# Tuning a minibinder against an HTH arsR-type domain-containing protein

The target is an HTH arsR-type domain-containing protein.

Target sequence: MGLTKTEIFTEEQNALAIALKAMAHPARIAILQQIIKANACICGDLVDELGLAQATISQHLKELKNAGIIQGTIEGVSVCYCINPEVWSALQKQLSGFFNTYNLKPNCC

Starting binder sequence: GMTKKELLAYAKEATKLAKEAGDKELARRILQIVIELGKQADDDDDEEDFIDGLLDLYFDEMNW

All structures and binding outcomes here are computed predictions, with no affinity measurements behind them.

## Trial 1: D52Q/F59P

In the binder's third helix, Asp52 forms a salt bridge with target Lys65, and Phe59 rests against target Leu61 and Tyr81. What happens when they become glutamine and proline?

Result: The variant ranks far worse than the starting design and has no reliably predicted binding mode. Proline probably distorts the helix while removing an aromatic contact, though the lost charge may also matter.

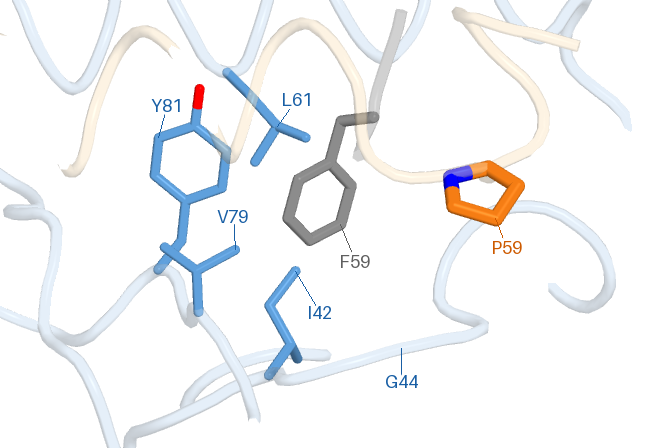
F59P laid onto the earlier pose near target Leu61 and Tyr81, with the old side chain gray, the new one orange and target residues blue. The close-ups each come from a single predicted structure, whose polar contacts are dashed; the description keeps to bonds found in a majority of the models.

## Trial 2: E36D/L55H/D60A

Binder Glu36 touches target Val77, binder Leu55 lies against target Lys65, Val79 and Tyr81, and binder Asp60 pairs with target Lys62. How do aspartate, histidine and alanine fare in their places?

Result: Predicted affinity decreases sharply, and the binder's placement becomes uncertain. A polar histidine may suit Leu55's largely nonpolar surroundings poorly, but the mutations cannot be judged separately.

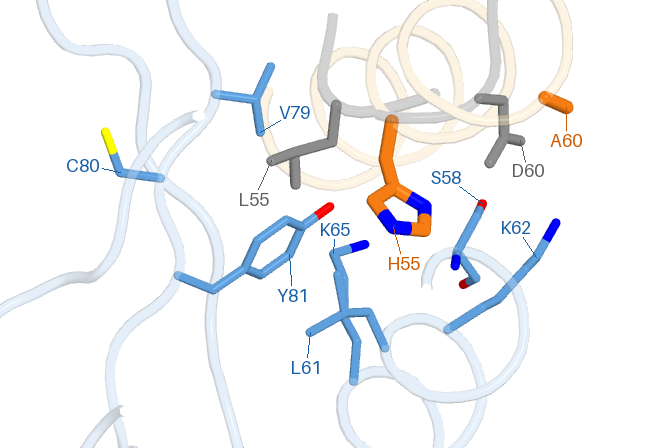
L55H and D60A with target Lys62, Lys65, Val79 and Tyr81.

## Trial 3: Y58R/M62K

Binder Tyr58 contacts target Gly44 and Val79, while binder Met62 has no lasting contact. What does a positive charge at each position do?

Result: The design ranks better, and both mutations are carried forward. Arg58 keeps the Val79 contact and adds a salt bridge to target Asp45, while binder Lys62 finds no steady partner. Arginine is the likelier contributor, since its long stem can pack while its tip reaches the acid.

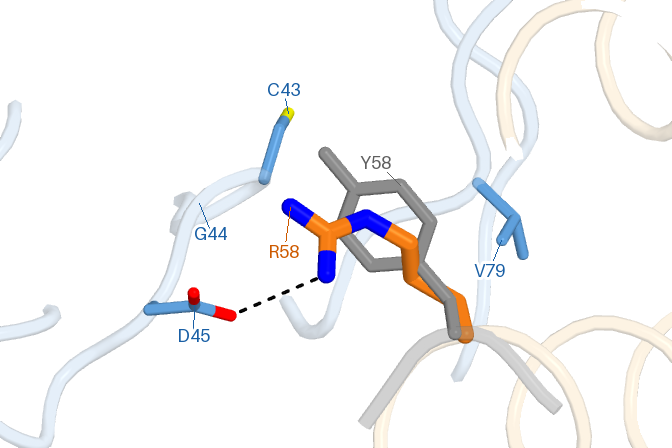
Y58R with target Gly44, Asp45 and Val79.

## Trial 4: Q32Y/I35H/D52E

In the binder's second helix, Gln32 touches target Val77, and Ile35 sits against target Ile74, Val77 and Ser78. What if both become rings, while binder Asp52, the partner of target Lys65, lengthens to glutamate?

Result: This ranks far worse than the best design so far, with no dependable model of the complex. The rings may crowd the target loop around Val77, although the longer acid could share responsibility.

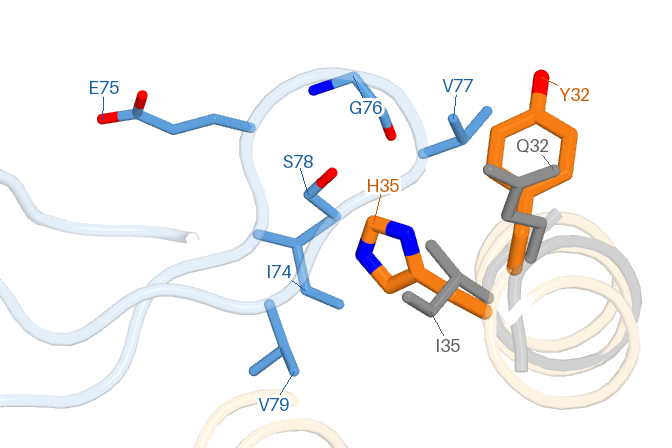
I35H and Q32Y laid onto the earlier pose, near target Ile74, Val77 and Ser78.

## Trial 5: I35N/F50L/F59V

Binder Ile35 covers target Ile74, Val77 and Ser78, and binder Phe50 grazes Ile74. Binder Phe59 now meets target Cys43 and Tyr81. How does the interface respond to asparagine at 35 and smaller hydrophobic residues at 50 and 59?

Result: Predicted affinity decreases greatly, and no convincing bound arrangement emerges. Each mutation removes nonpolar surface, plausibly leaving too little to bury against the target.

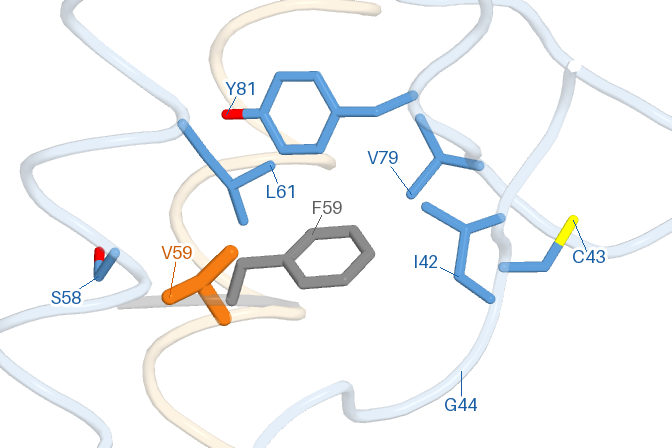
F59V laid onto the earlier pose, near target Cys43, Leu61 and Tyr81.

## Trial 6: R58M/F59W/D60V

Binder Arg58 and Asp60 form salt bridges with target Asp45 and Lys62, respectively. Between them, Phe59 touches target Cys43 and Tyr81. What comes of making the whole stretch hydrophobic?

Result: The variant ranks worse. Trp59 reaches widely, to target residues including Ser58, Leu61 and Ile70, and Met58 lies against target Val79 and Tyr81. Both salt bridges disappear, however, and the added packing apparently does not repay their loss.

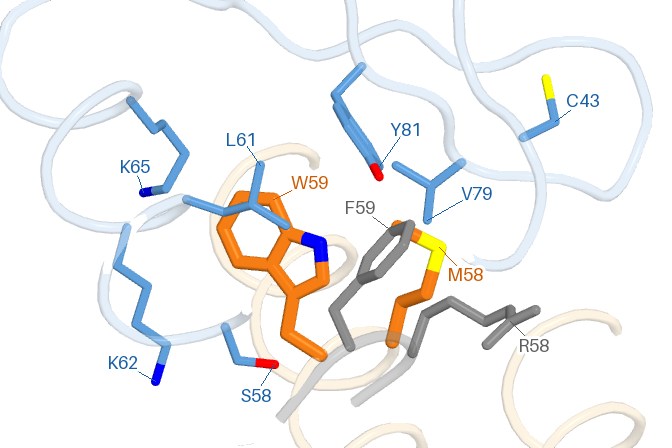
F59W and R58M with target Ser58, Leu61, Val79 and Tyr81.

## Trial 7: E36I/D46N/E61Q

Binder Glu36 leans on target Val77, binder Glu61 touches target Ala55, and binder Asp46 makes no steady contact. What follows when all three lose their negative charge?

Result: Predicted affinity increases, making this the best design so far. Ile36 retains the Val77 contact, Gln61 only brushes target Gln54, and Asn46 stays unengaged. Isoleucine seems a better neighbor for valine than glutamate is, but the reduced overall charge could also contribute.

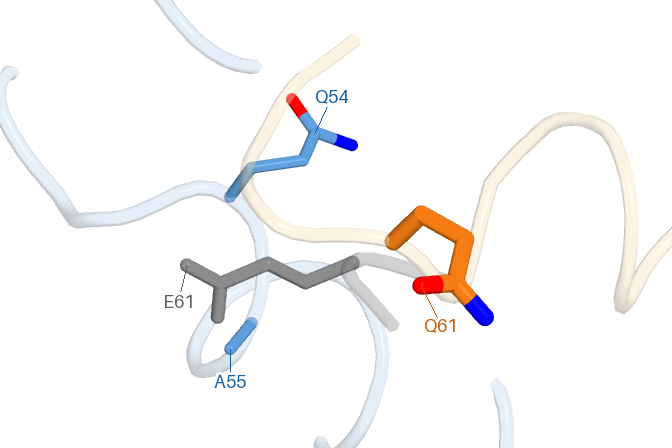
E61Q with target Gln54 and Ala55.

## Trial 8: K39L/R58I/F59L

Binder Lys39 hydrogen-bonds to the backbone of target Gly76, and binder Arg58 engages target Asp45 and Val79. The ring of binder Phe59 meets target Cys43 and Tyr81. How do branched hydrophobic side chains compare?

Result: The design ranks far worse. Leu39 touches target Ile74, Ile58 keeps only Val79, and Leu59 moves to target Ser58, Leu61 and Lys62. The lost polar bonds and ring packing probably outweigh the gains, which include binder Lys62 pairing with Asp45.

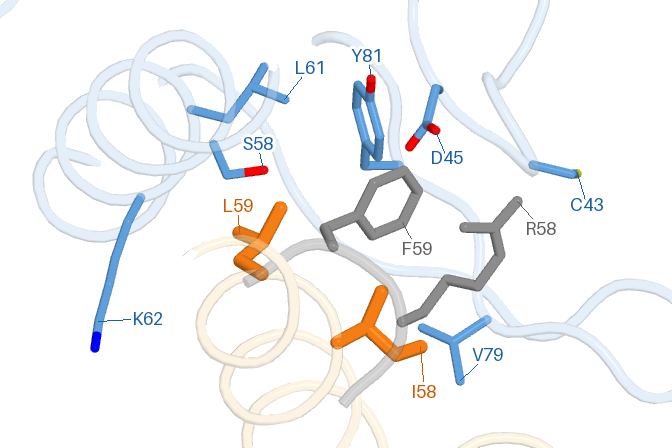
F59L and R58I with target Asp45, Leu61, Val79 and Tyr81.

## Trial 9: E47I/F50R

Binder Glu47 skims target Ile74, and binder Phe50 now rests against it. What is the effect of isoleucine at 47 and arginine at 50?

Result: There is a large decrease in predicted affinity, and the binder cannot be placed with confidence. Arginine puts a charge beside a hydrophobic target residue and might also unsettle the binder's own packing, though its effect is not isolated.

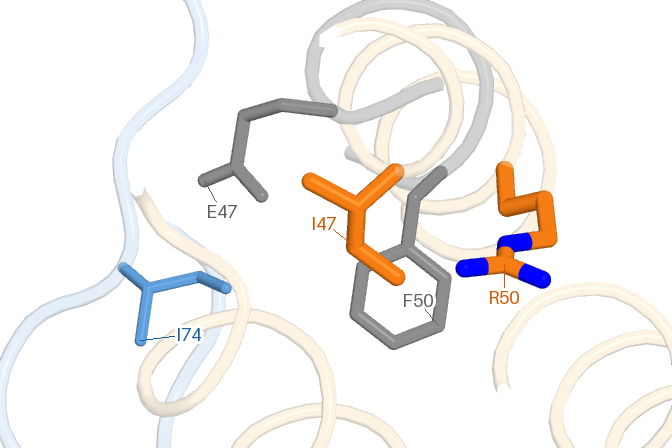
F50R and E47I laid onto the earlier pose, near target Ile74.

## Trial 10: I35F

Binder Ile35 nestles against target Ile74, Val77 and Ser78. What if it stays hydrophobic but grows into phenylalanine?

Result: This mutation alone ranks far worse and leaves the binding geometry unresolved. Hydrophobicity is evidently not enough here. The site probably needs isoleucine's compact shape, a reading consistent with the earlier histidine and asparagine variants.

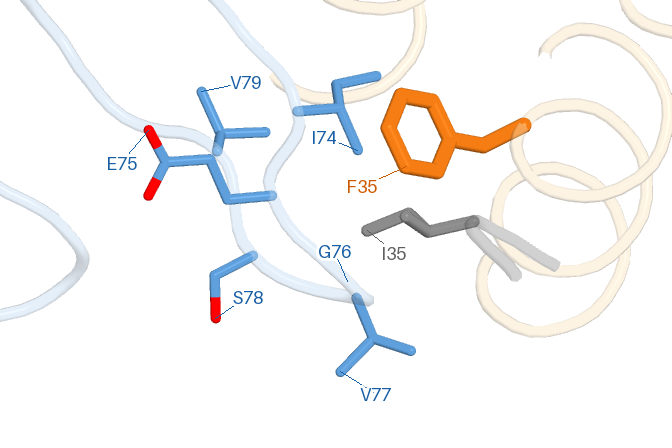
I35F with target Ile74, Val77 and Ser78.

## Trial 11: F59H/D60M/K62R

Binder Phe59 contacts target Cys43 and Tyr81, and its backbone bonds to target Gln54 and Ser58. Binder Asp60 pairs with target Lys62, while the binder's own Lys62 lightly touches target Gln54 and Ala55. What do histidine, methionine and arginine change?

Result: Predicted affinity is essentially unchanged, and the mutations are not kept. His59 hydrogen-bonds to target Ser58 and Gln59, Arg62 pairs with target Asp45, and binder Arg58 gains bonds to the target backbone. These may offset the lost phenylalanine packing and the lost salt bridges to target Lys62.

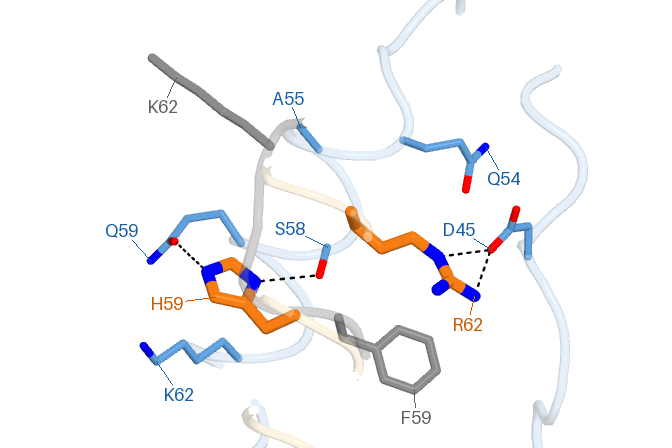
F59H and K62R near target Asp45, Ser58 and Gln59, with the old binder laid onto the new pose.

## Trial 12: L54D/R58M

Binder Leu54 and Arg58 both touch target Val79, and the arginine also pairs with target Asp45. How does the design rank with aspartate and methionine there?

Result: It ranks far worse, without a trustworthy docked structure. Burying an acid against valine is likely to be costly, and methionine cannot reproduce arginine's polar bonds.

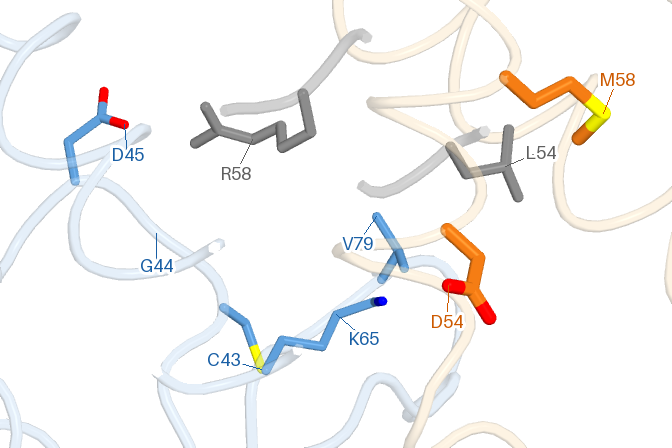
R58M and L54D laid onto the earlier pose, near target Asp45 and Val79.

## Trial 13: T15M

Thr15, in the binder's first helix, has no regular contact with the target. What does methionine do in its place?

Result: Predicted affinity increases, and the mutation is carried forward. Met15 makes no steady target contact either, but binder Ile35 gains target Val79 and binder Ile51 gains target Thr73. Binder Asp56 switches from target Lys62 to Lys65, while binder Leu55 loses target Cys80 and binder Arg58 loses its bridge to target Asp45. Methionine may adjust how the helices fit together, but the contacts do not clearly explain the gain.

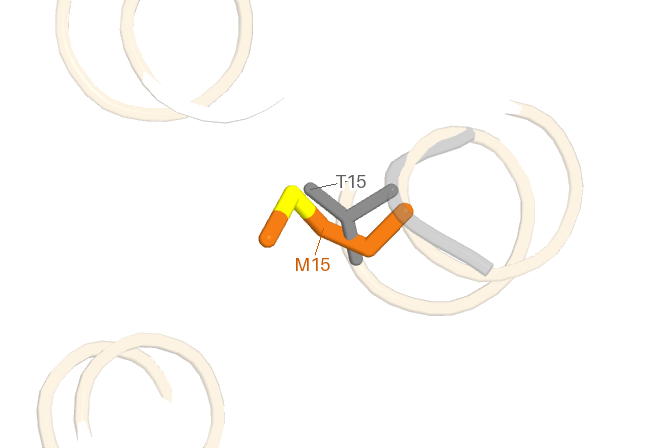
T15M with the old binder laid onto the new pose and no target residue close enough to draw.

## Trial 14: L55V

Binder Leu55 fits among target Lys65, Val79 and Tyr81. What happens when it shortens to valine?

Result: Predicted affinity decreases steeply. Val55 no longer reaches Tyr81, and binder Asp52 and Arg58 lose some of their contacts too. Leucine's reach probably helps seat this part of the helix, and valine is also a poorer helix former.

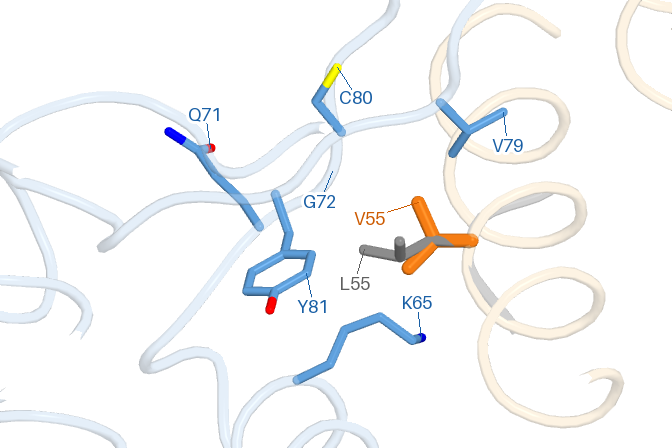
L55V with target Lys65, Val79 and Tyr81.

## Trial 15: L54W

Binder Leu54 rests on target Val79. How does the much larger tryptophan compare?

Result: It ranks far worse than the best design so far. Trp54 adds target Ser78, and binder Arg58 regains target Asp45 but loses its bond to the backbone of target Ile42. Binder Ile35 and Ile51 lose target Val79 and Thr73, respectively, suggesting that the bulky ring displaces the surrounding interface.

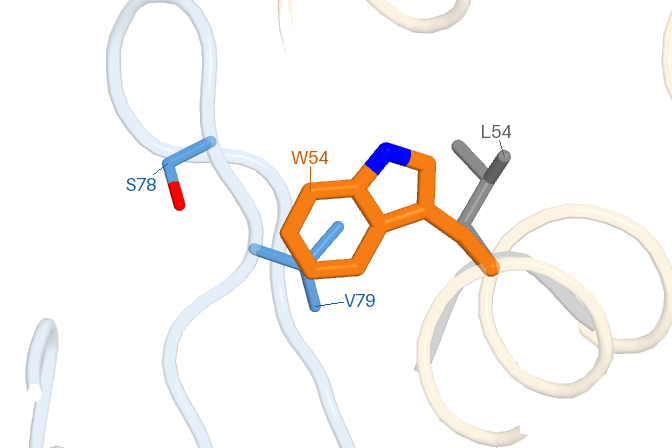
L54W with target Ser78 and Val79.

## Trial 16: I51Y/L55I

Binder Ile51 lies along target Gly72, Thr73 and Ile74, and binder Leu55 meets target Lys65, Val79 and Tyr81. What do tyrosine and isoleucine bring to these sites?

Result: The pair ranks far worse, and the predicted complex is unreliable. Tyrosine may be too large to lie so close to the target strand. Isoleucine branches near the backbone, as valine does, and may likewise fit position 55 poorly.

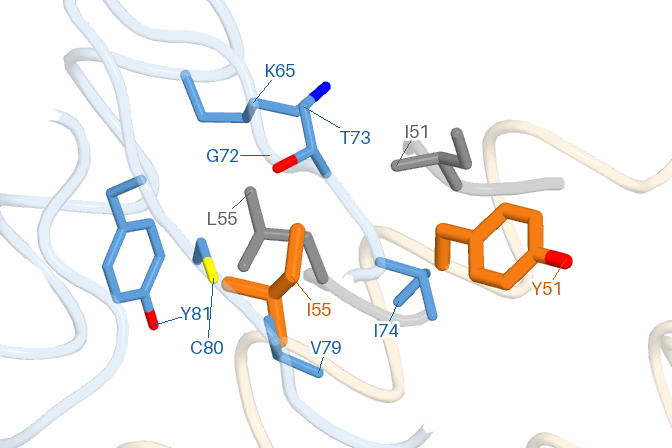
L55I and I51Y with target Gly72, Ile74, Val79 and Tyr81.

## Trial 17: F59Y

Binder Phe59 now sits among target Ser58, Leu61, Lys62, Lys65 and Tyr81. What difference does a hydroxyl on its ring make?

Result: Predicted affinity decreases dramatically. Tyr59 keeps only Leu61, and binder Ile35, Asp52 and Arg58 also lose contacts. Since polar histidine is tolerated alongside other mutations, the likely difficulty is fitting a hydroxyl at the ring's tip, more than polarity in general.

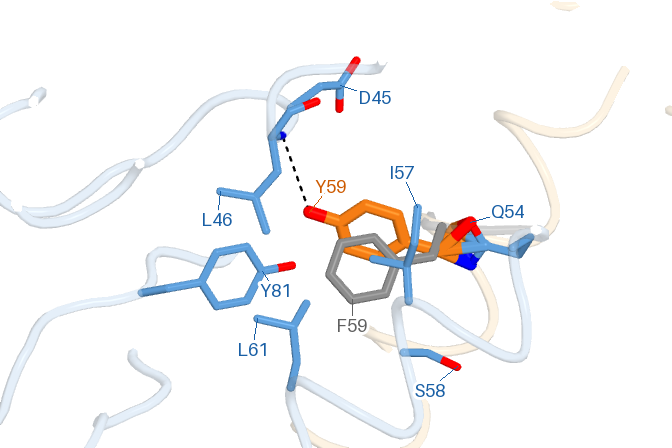
F59Y near target Ser58, Leu61 and Tyr81, with the old binder laid onto the new pose.

## The final design

The best design overall comes from trial 13. It carries T15M/E36I/D46N/Y58R/E61Q/M62K and ranks far better than the start, with a confidently predicted interface.

Final binder sequence: GMTKKELLAYAKEAMKLAKEAGDKELARRILQIVIILGKQADDDDNEEDFIDGLLDLRFDQKNW

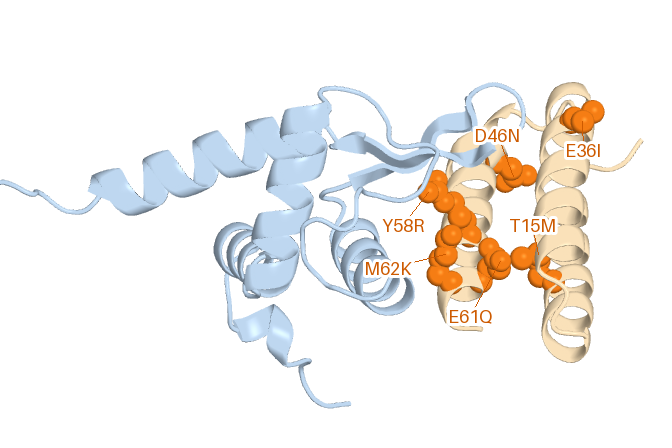
The final complex, with the target pale blue, the binder pale orange and side chains that differ from the start as orange spheres.

## What this target wants from a binder

The predictions favor a closely fitted hydrophobic center. Binder Ile35, Ile36, Phe50, Ile51 and Leu54 cover the target surface around Ile74, Val77 and Val79. Binder Leu55 and Phe59 extend this packing to target Tyr81 and the helix bearing Leu61 and Lys65. Single mutations give the clearest support for isoleucine at 35, leucine at 54 and 55, and phenylalanine at 59.

Around that center, the models favor complementary polar groups. Binder Asp52 and Asp56 pair with target Lys65, binder Asp60 with target Lys62, and binder Lys62 with target Asp45. Long basic side chains also reach the target backbone: binder Lys39 at Gly76, and binder Arg58 at Ile42, Cys43, Gly44 and Val79. Away from the interface, methionine is preferred to threonine at binder position 15.

The predictions argue against bulky rings at binder positions 35 and 54, and probably 51, as well as valine at 55 and tyrosine or proline at 59. Less directly, the combined mutations warn against putting charges in the hydrophobic center or trading its polar border for more hydrophobic contact.